Target, protein TonB from Alteromonadales: MKYIITTLTSLFLLTACSTTHLPDSPNSTLIMPSPAEYPIKSVREKIEGSVTMSFDVDTSGKPVNIKVIKAEPVKIFDKAAIRSLSKWRYAPKVVNGIAVVDEDLEMTIDFNLAK

Starting antibody Fv: VH: EVQLVESGGGLVQPGGSLRLSCAASGFTYTNSLTNWVRQAPGKGLEWVGEIIILGKKGTTHYAESVKGRFTISRDDSKNSLYLQMNSLKTEDTAVYYCAREQFKVEGGRITFSQSVPWGQGTTVTVSS VL: DIVMTQTPLSLSVTPGQPASISCKSSQSVVNITGINLLNWVLQKPGQSPQRLIYEASNRASGVPDRFSGSGSGTDFTLKISRVEAEDVGVYYCMQDRKGNTFGQGTKLEIK

Predicted complex (target, then binder):
Amino acid sequence: MKYIITTLTSLFLLTACSTTHLPDSPNSTLIMPSPAEYPIKSVREKIEGSVTMSFDVDTSGKPVNIKVIKAEPVKIFDKAAIRSLSKWRYAPKVVNGIAVVDEDLEMTIDFNLAK
Amino acid sequence: EVQLVESGGGLVQPGGSLRLSCAASGFTYTNSLTNWVRQAPGKGLEWVGEIIILGKKGTTHYAESVKGRFTISRDDSKNSLYLQMNSLKTEDTAVYYCAREQFKVEGGRITFSQSVPWGQGTTVTVSS
Amino acid sequence: DIVMTQTPLSLSVTPGQPASISCKSSQSVVNITGINLLNWVLQKPGQSPQRLIYEASNRASGVPDRFSGSGSGTDFTLKISRVEAEDVGVYYCMQDRKGNTFGQGTKLEIK
């Protein structure tokens, strides 16, 4: 019966739903990025750049304590980058089956113009 | 074939008004930079103004010679951009072109499409 | 407004010979990250304008490689390595750092 193969696939997904114990994960893993909004003046003026930020991921998988640690050019893209990162969602770091805060992550968001 | 089409030109007396249209089939003006450029008879090209649109945001800029008299506007329902020309003067007599550069937006990445070819222009004659 | 000045205003060239057009701006057309916002536009007789060069040195799609742009800051040059009959028309430099300001145009003719 062709249904047996489909059922086995669904059964694998059901066994992943043991909800009181999380699989250990030594690092937070990005699961939902949020696109940065390119500043309209920067598009008009053909300005490219990048923003590097430090941050923590809390136990719910949200970026917190976001700080700009490098920006080129200075201040042009900072707000767009912070706004974007603040909307990202991670699977949290898990130690001994429990979600914990993951500290001192870094992310660089690029603002590129291509032809 | 995608092409810009200017329309709305004509004969008008000094002090009068006209509204020019810039339209294109096959794409929208969202995520674009559109410029109005004019050419008086036997003369060179002269920039008139621009509108840059990124998503729902847009900004306009105008040449000093037309500031306060000309306005660029948009009509999303008709996928059209307009140049409203008020208080027309004889020196506004020209062929008016719109020129457009499209972008694709993917977050912090903007990809510029090849520029859309300029249209044939629309003729404005300001004469008593 | 940024004023763009072209020289020469007229150019007569034997087919197969090079041509060179100079463009100077009253202010720098360089953006904050070092990009020269300078274009070259050609208007052939009876036709609408078309862009040849953007960002001082990049050819627009479909433009033959005999066209090249160079320069930076306030001084720019368009070169045609071997002029062909189809190259006749008026060449404009145009800055797009603040609006779009055109030079006076250079009329290219075949002699």
């Amino acid at each position: 019966m062709k249904y047996i193969i489909t059922t086995l696939t669904s059964l694998f997904l059901l066994t992943a739903c043991s909800t009181t114990h999380l699989p250990d994960s030594p690092n937070s893993t990005l699961i939902m990025p949020s696109p940065a909004e390119y500043p309209i003046k920067s598009v008009r003026e053909k300005i490219e750049g990048s923003v590097t930020m430090s941050f923590d991921v809390d136990t719910s998988g949200k970026p917190v304590n976001i700080k700009v640690i490098k920006a080129e050019p200075v201040k042009i893209f900072d707000k767009a980058a912070i706004r974007s990162l603040s909307k990202w969602r991670y699977a949290p770091k898990v130690v001994n089956g429990i979600a914990v805060v993951d500290e001192d992550l870094e992310m660089t968001i690029d603002f590129n113009l291509a032809k | 074939e995608v092409q810009l089409v200017e329309s709305g030109g004509g004969l008008v007396q000094p002090g009068g008004s006209l509204r020019l249209s810039c339209a294109a089939s096959g794409f929208t003006y969202t995520n674009s930079l559109t410029n109005w450029v004019r050419q008086a008879p036997g003369k060179g090209l002269e920039w008139v103004g621009e509108i840059i649109i990124l998503g729902k945001k847009g900004t306009t800029h105008y040449a000093e010679s037309v500031k306060g008299r000309f306005t660029i506007s948009r009509d999303d329902s008709k996928n059209s951009l307009y140049l409203q020309m008020n208080s027309l003067k004889t020196e506004d007599t020209a062929v008016y072109y719109c020129a457009r550069e499209q972008f694709k937006v993917e977050g912090g990445r903007i990809t510029f499409s090849q520029s859309v070819p300029w249209g044939q222009g629309t003729t404005v004659t300001v004469s008593s | 407004d940024i004023v763009m000045t072209q020289t020469p205003l007229s150019l007569s060239v034997t087919p197969g010979q090079p041509a060179s057009i100079s463009c100077k701006s009253s202010q720098s057309v360089v953006n904050i990250t070092g990009i020269n916002l300078l274009n070259w536009v050609l208007q052939k007789p009876g036709q609408s304008p078309q862009r040849l060069i953007y960002e001082a040195s990049n050819r627009a799609s479909g433009v033959p490689d005999r066209f090249s742009g160079s320069g930076s800051g306030t001084d720019f040059t368009l070169k045609i390595s071997r002029v062909e009959a189809e190259d006749v028309g008026v060449y404009y430099c145009m800055q797009d750092r603040k609006g779009n300001t055109f030079g006076q145009g250079t009329k290219l003719e075949i002699k």

The site combines a helix carrying Ile40, Val43 and Arg44, its flanking loops (including Ala36, Tyr38, Lys46 and Glu48), and a strand running from Ile109 to Ala114, followed by Lys115. Antibody residues are marked HC or LC for heavy or light chain, and unmarked residues belong to TonB. Numbering is sequential along each chain. All structures and binding effects here are computed estimates, and experiments would be needed to confirm them.

In the starting model, CDR-H3 lies along the TonB strand, making backbone hydrogen bonds while HC Ile110 and HC Phe112 rest against Leu113. CDR-H2 covers the helix, with HC Glu50 forming a salt bridge to Arg44, and CDR-L1 meets the stretch from Glu45 to Ile47. Each mutant is built on and compared with the best design so far, called the parent.

HC Q114E + LC I35K is predicted to bind better than the starting Fv. In CDR-L1, LC Ile35 only grazes Lys46, whereas the lysine replacing it forms a salt bridge with Glu48. HC position 114, in CDR-H3, has no persistent target contact as either glutamine or glutamate. Pairing a long, positive side chain with an acid is the likelier source of the gain, although the mutations are not tested separately. Both go into the new parent.

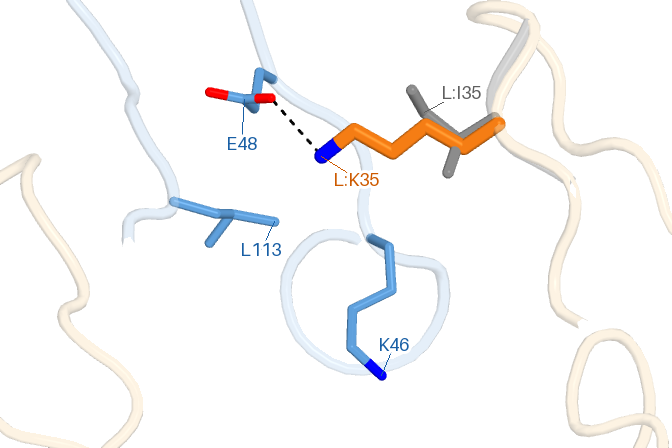
LC I35K beside TonB Lys46, Glu48 and Leu113, with the old side chain in gray, the new one in orange and target residues in blue. In every panel, a dashed line is a polar contact in that particular model; the description keeps to bonds found in a majority of the models.

HC E50R + HC L54M underperforms by a wide margin in silico and is dropped. Both positions are in CDR-H2. HC Glu50 lies against Arg44 and pairs with its charge, while an arginine there hardly reaches it. The backbone hydrogen bonds from LC Asp96 and LC Gly99 to Arg44 also disappear, as does HC Phe112 packing against Lys46, though LC Glu55 gains a salt bridge to Lys115. HC Met54 covers Tyr38 and Ile40 as the leucine does, so the main suspect is the positive charge placed next to Arg44.

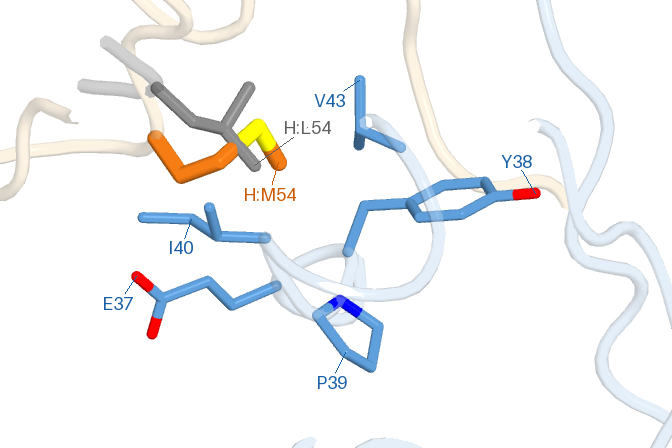
HC L54M with TonB Glu37, Tyr38, Pro39, Ile40 and Val43.

With HC E101Q + HC S113N, predicted binding is essentially unchanged, and the parent stays. These CDR-H3 positions are peripheral. HC Glu101 brushes Lys46 and Lys115, and glutamine keeps only the faint contact with Lys46. HC Ser113 skims Lys115, while asparagine finds no lasting partner. Removing an acid near lysines might look costly, but this one has no stable salt bridge to lose.

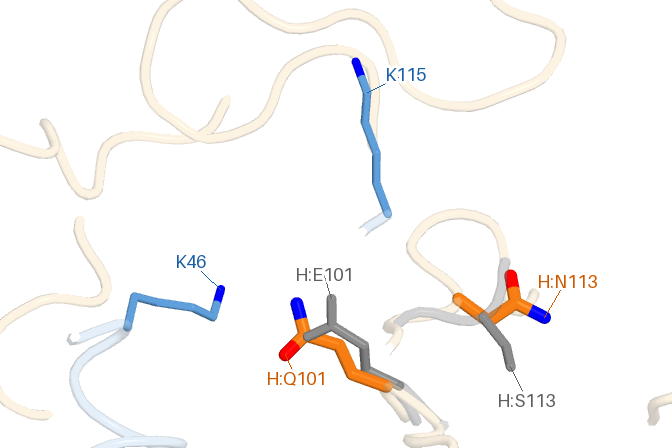
HC E101Q + HC S113N near TonB Lys46 and Lys115.

LC K35D + LC N100D is predicted to bind worse and is not kept. LC Asp35 gives up the salt bridge to Glu48 and makes only glancing contact with Lys46. In CDR-L3, LC Asp100 turns a marginal contact with Arg44 into a salt bridge. One reading is that another acid adds little at Arg44, already paired with HC Glu50, while reversing the charge near Glu48 costs more.

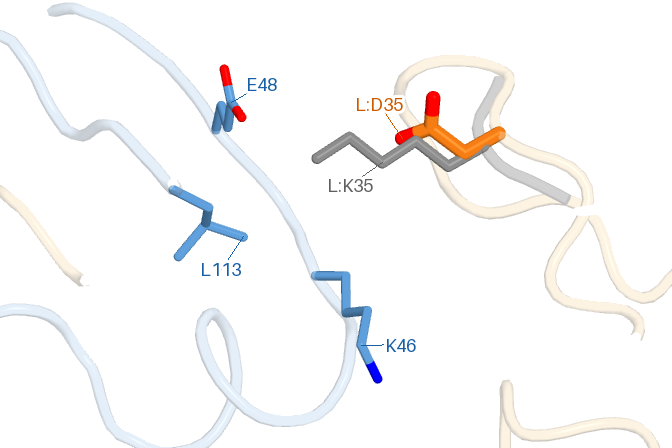
LC K35D with TonB Lys46, Glu48 and Leu113.

LC E55Y + LC R97Y comes out level with the parent in silico, so neither mutation is retained. In CDR-L2, LC Tyr55 leans on Lys46, which the glutamate scarcely contacts. In CDR-L3, LC position 97 stays at the fringe of Arg44 with either side chain. An aromatic ring can suit the aliphatic stem of a lysine, but the added packing brings no net benefit in this pair.

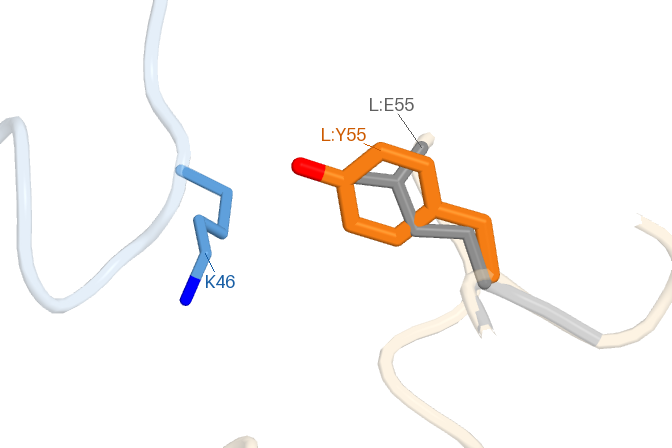
LC E55Y next to TonB Lys46.

HC L54M + HC T111N + HC F112D is predicted to bind far worse and is discarded. In the parent, HC Phe112 sits against Lys46 and Leu113 and hydrogen bonds to Ala114, backbone to backbone. Aspartate keeps none of this, and the neighboring HC Asn111 loses the threonine's light touch on Ala114. HC Met54 retains Tyr38 and Ile40 and adds Glu37.

The antibody also shifts on the target. HC His61 and HC Val105 find new packing, but HC Gly108 loses its backbone bond to Asn112, HC Ile110 leaves Tyr38, and HC Glu50 no longer packs against Arg44. Replacing a large hydrophobic ring with a short acid plausibly loosens the pairing of CDR-H3 with the strand, though the triple mutant cannot prove it.

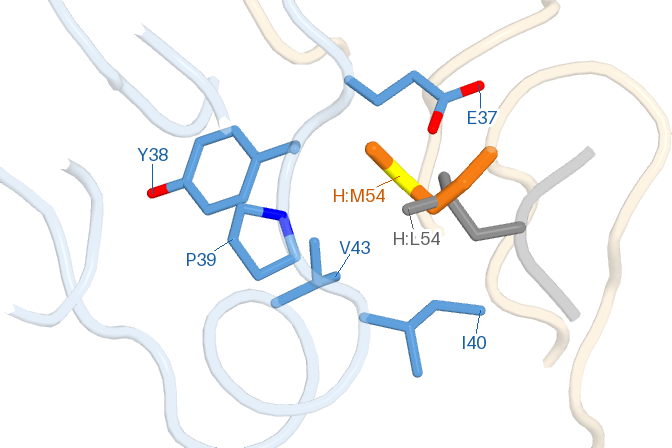
HC L54M in the triple mutant, with TonB Glu37, Tyr38, Pro39, Ile40 and Val43.

HC I52L + HC G108S + HC S115Y outperforms the parent in silico, and all three mutations are carried forward. The clearest change is in CDR-H3, where the parent's HC Gly108 bonds to the backbone of Asn112. Serine keeps that bond, adds hydrogen bonds to the backbones of Ala36 and Asp110, and nestles against Phe111. A small polar side chain seems well suited to this exposed backbone, and serine may also make the loop less flexible. In CDR-H2, HC Leu52 keeps Ile40 and Arg44 but loses Val43, while HC position 115 has no stable contact before or after. The contacts point to the serine, but this mutant alone cannot assign the credit.

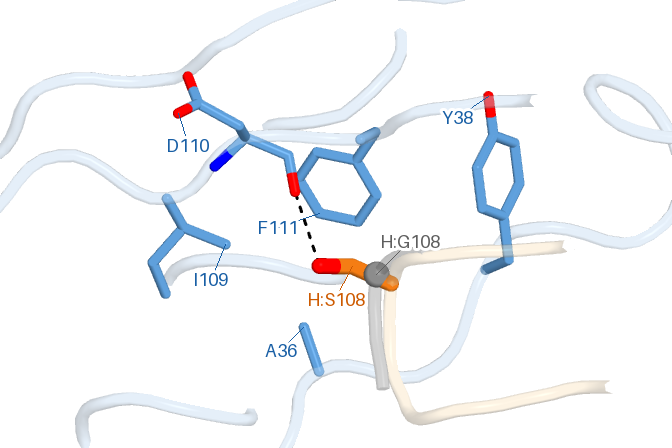
HC G108S among TonB Ala36, Tyr38, Ile109, Asp110 and Phe111.

LC D96E makes no appreciable difference to predicted binding and is left out. This CDR-L3 residue keeps its backbone hydrogen bond to Arg44, and the longer side chain now reaches Lys46 for a salt bridge. Such a pair may return little more than it costs to desolvate and order the side chains.

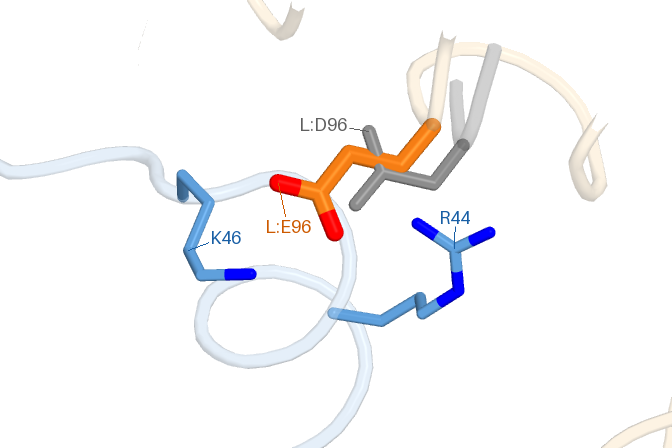
LC D96E with TonB Arg44 and Lys46.

HC E50D + HC G107T underperforms heavily in silico, leaving the parent in place. HC Asp50 still forms the salt bridge with Arg44 but lacks the glutamate's packing. In CDR-H3, HC Gly107 lightly contacts Pro35, Ala36 and Tyr38, whereas threonine presses against Pro35. Elsewhere, HC Ser108 loses its bond to Ala36, HC Phe112 comes off Lys46, and LC Asp96 loses its bond to Arg44. New CDR-H2 contacts, including a salt bridge from HC Lys57 to Glu37, do not compensate. The shorter acid, the branched residue in place of a flexible glycine, or both could be disturbing the fit.

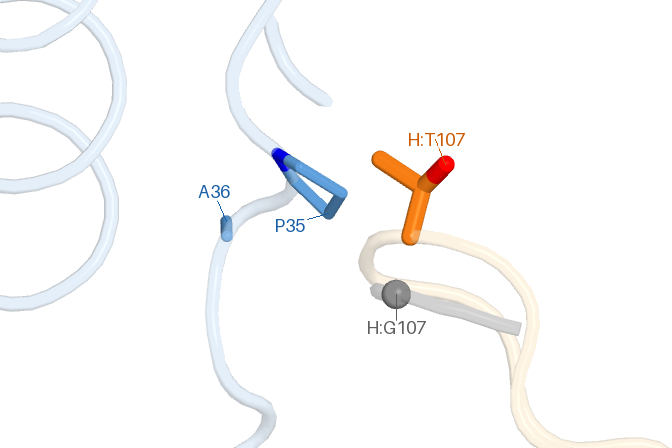
HC G107T beside TonB Pro35 and Ala36.

HC V105A is predicted to bind about as well as the parent and is not adopted. Neither valine nor alanine at this CDR-H3 position makes lasting contact with TonB, which fits the result. A backbone hydrogen bond appears between HC Gly107 and Tyr38 without evident benefit.

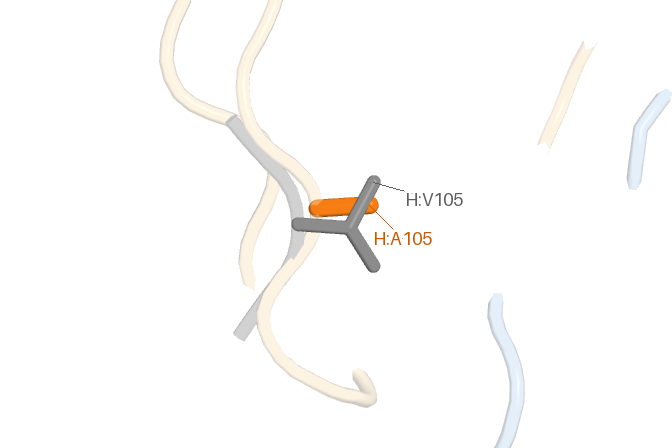
HC V105A, with no TonB residue close enough to be drawn.

For HC S108G + LC D96E, the prediction is worse binding, so the parent stands. Back as glycine, HC position 108 loses its hydrogen bonds and its packing against Phe111, and merely brushes Ala36 and Tyr38. LC Glu96 keeps the backbone bond to Arg44 but forms no salt bridge this time. HC Glu101 picks up salt bridges to Lys46 and Lys115, while HC Phe112 loses Lys46. Since LC D96E alone is neutral on the same parent, the missing serine is the probable cause.

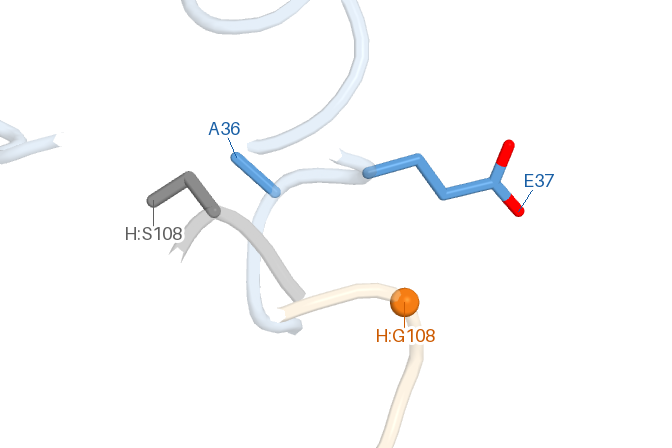
HC S108G near TonB Ala36 and Glu37, with the old binder laid onto the new pose.

HC E101Q + HC S108G underperforms in silico and is also set aside. Here the glycine holds on to Asn112 but lacks the serine's contacts with Ala36, Asp110 and Phe111. HC Gln101 loses only a faint contact with Lys46, and HC Lys57 gains a salt bridge to Glu37. HC E101Q is part of an earlier neutral pair, so this result again suggests that HC Ser108 matters.

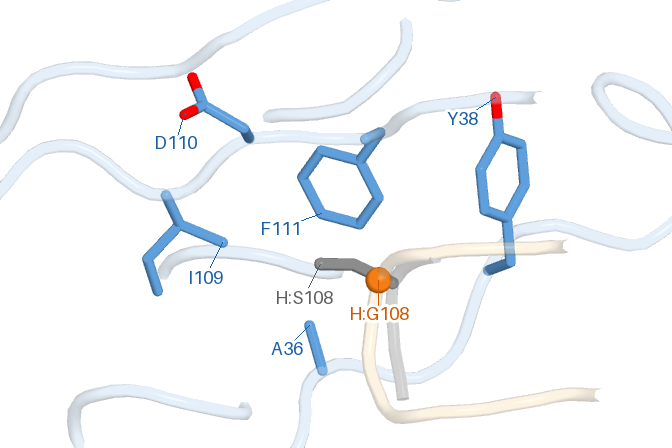
HC S108G with TonB Ala36, Tyr38, Ile109, Asp110 and Phe111.

HC L33Y roughly ties with the parent in silico and is not taken forward. The CDR-H1 leucine is only just in contact with Arg44, whereas tyrosine lies against it and hydrogen bonds to it. HC Leu52 regains Val43, but HC Phe112 loses Lys46. These changes may cancel, or Arg44 may already have the partners it needs.

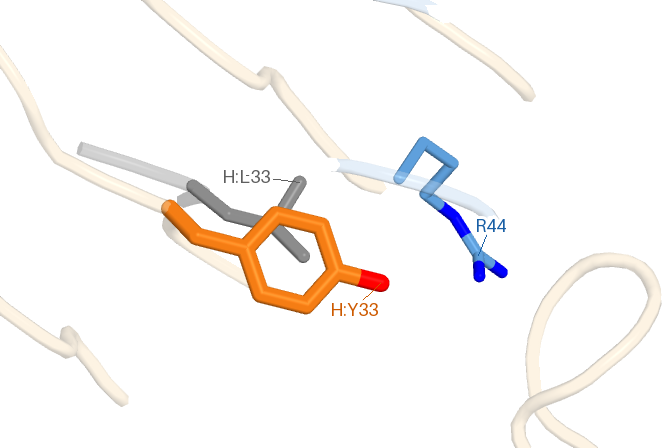
HC L33Y next to TonB Arg44.

HC Y115D is predicted to bind better and becomes the parent. Neither side chain at this CDR-H3 position has a persistent target contact, so the contacts do not explain the gain. An effect on loop shape or longer-range electrostatics is possible but speculative.

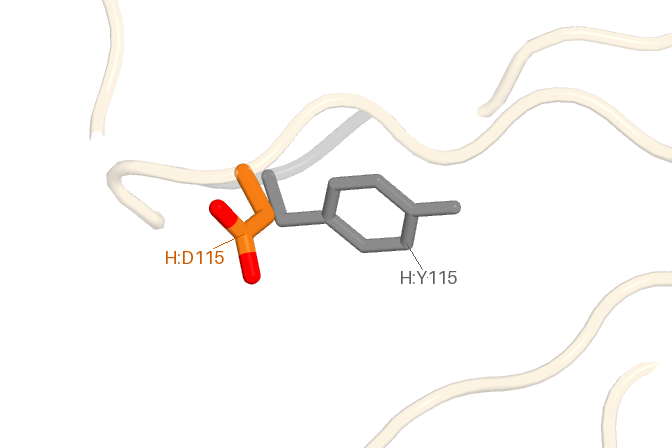
HC Y115D, with no TonB residue near enough to be shown.

That mutant is the best design overall and is predicted to bind far better than the starting Fv, with a confidently modelled interface. Relative to the start, it carries HC I52L + HC G108S + HC Q114E + HC S115D + LC I35K.

Final Fv: VH: EVQLVESGGGLVQPGGSLRLSCAASGFTYTNSLTNWVRQAPGKGLEWVGEILILGKKGTTHYAESVKGRFTISRDDSKNSLYLQMNSLKTEDTAVYYCAREQFKVEGSRITFSEDVPWGQGTTVTVSS VL: DIVMTQTPLSLSVTPGQPASISCKSSQSVVNITGKNLLNWVLQKPGQSPQRLIYEASNRASGVPDRFSGSGSGTDFTLKISRVEAEDVGVYYCMQDRKGNTFGQGTKLEIK

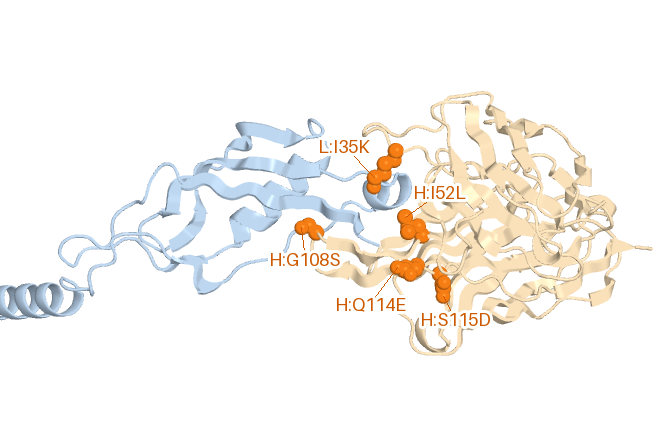
The whole final complex, with TonB in pale blue, the antibody in pale orange and the side chains that differ from the start as orange spheres.

Against this TonB site, the predictions favor a CDR-H3 that pairs with the backbone at Asn112 and Ala114, using a small polar serine at HC 108 and hydrophobic side chains at HC 110 and HC 112 to cover Tyr38, Val43, Lys46 and Leu113. They also favor glutamate at HC 50 against Arg44, backed by backbone bonds from LC Asp96 and LC Gly99, and lysine at LC 35 facing Glu48. Aliphatic residues at HC 52 and HC 54 cover Ile40, and aspartate is preferred to tyrosine at HC 115 for reasons that remain unclear.

The changes to avoid, all seen in combination with other mutations, are reversing the charge at HC 50 or LC 35, putting an acid at HC 112, returning HC 108 to glycine, and shortening HC Glu50 while enlarging HC Gly107. Extra contacts to Arg44 or Lys46 bring no predicted gain by themselves, so the models favor preserving the strand pairing and the existing charge pairs over adding more there.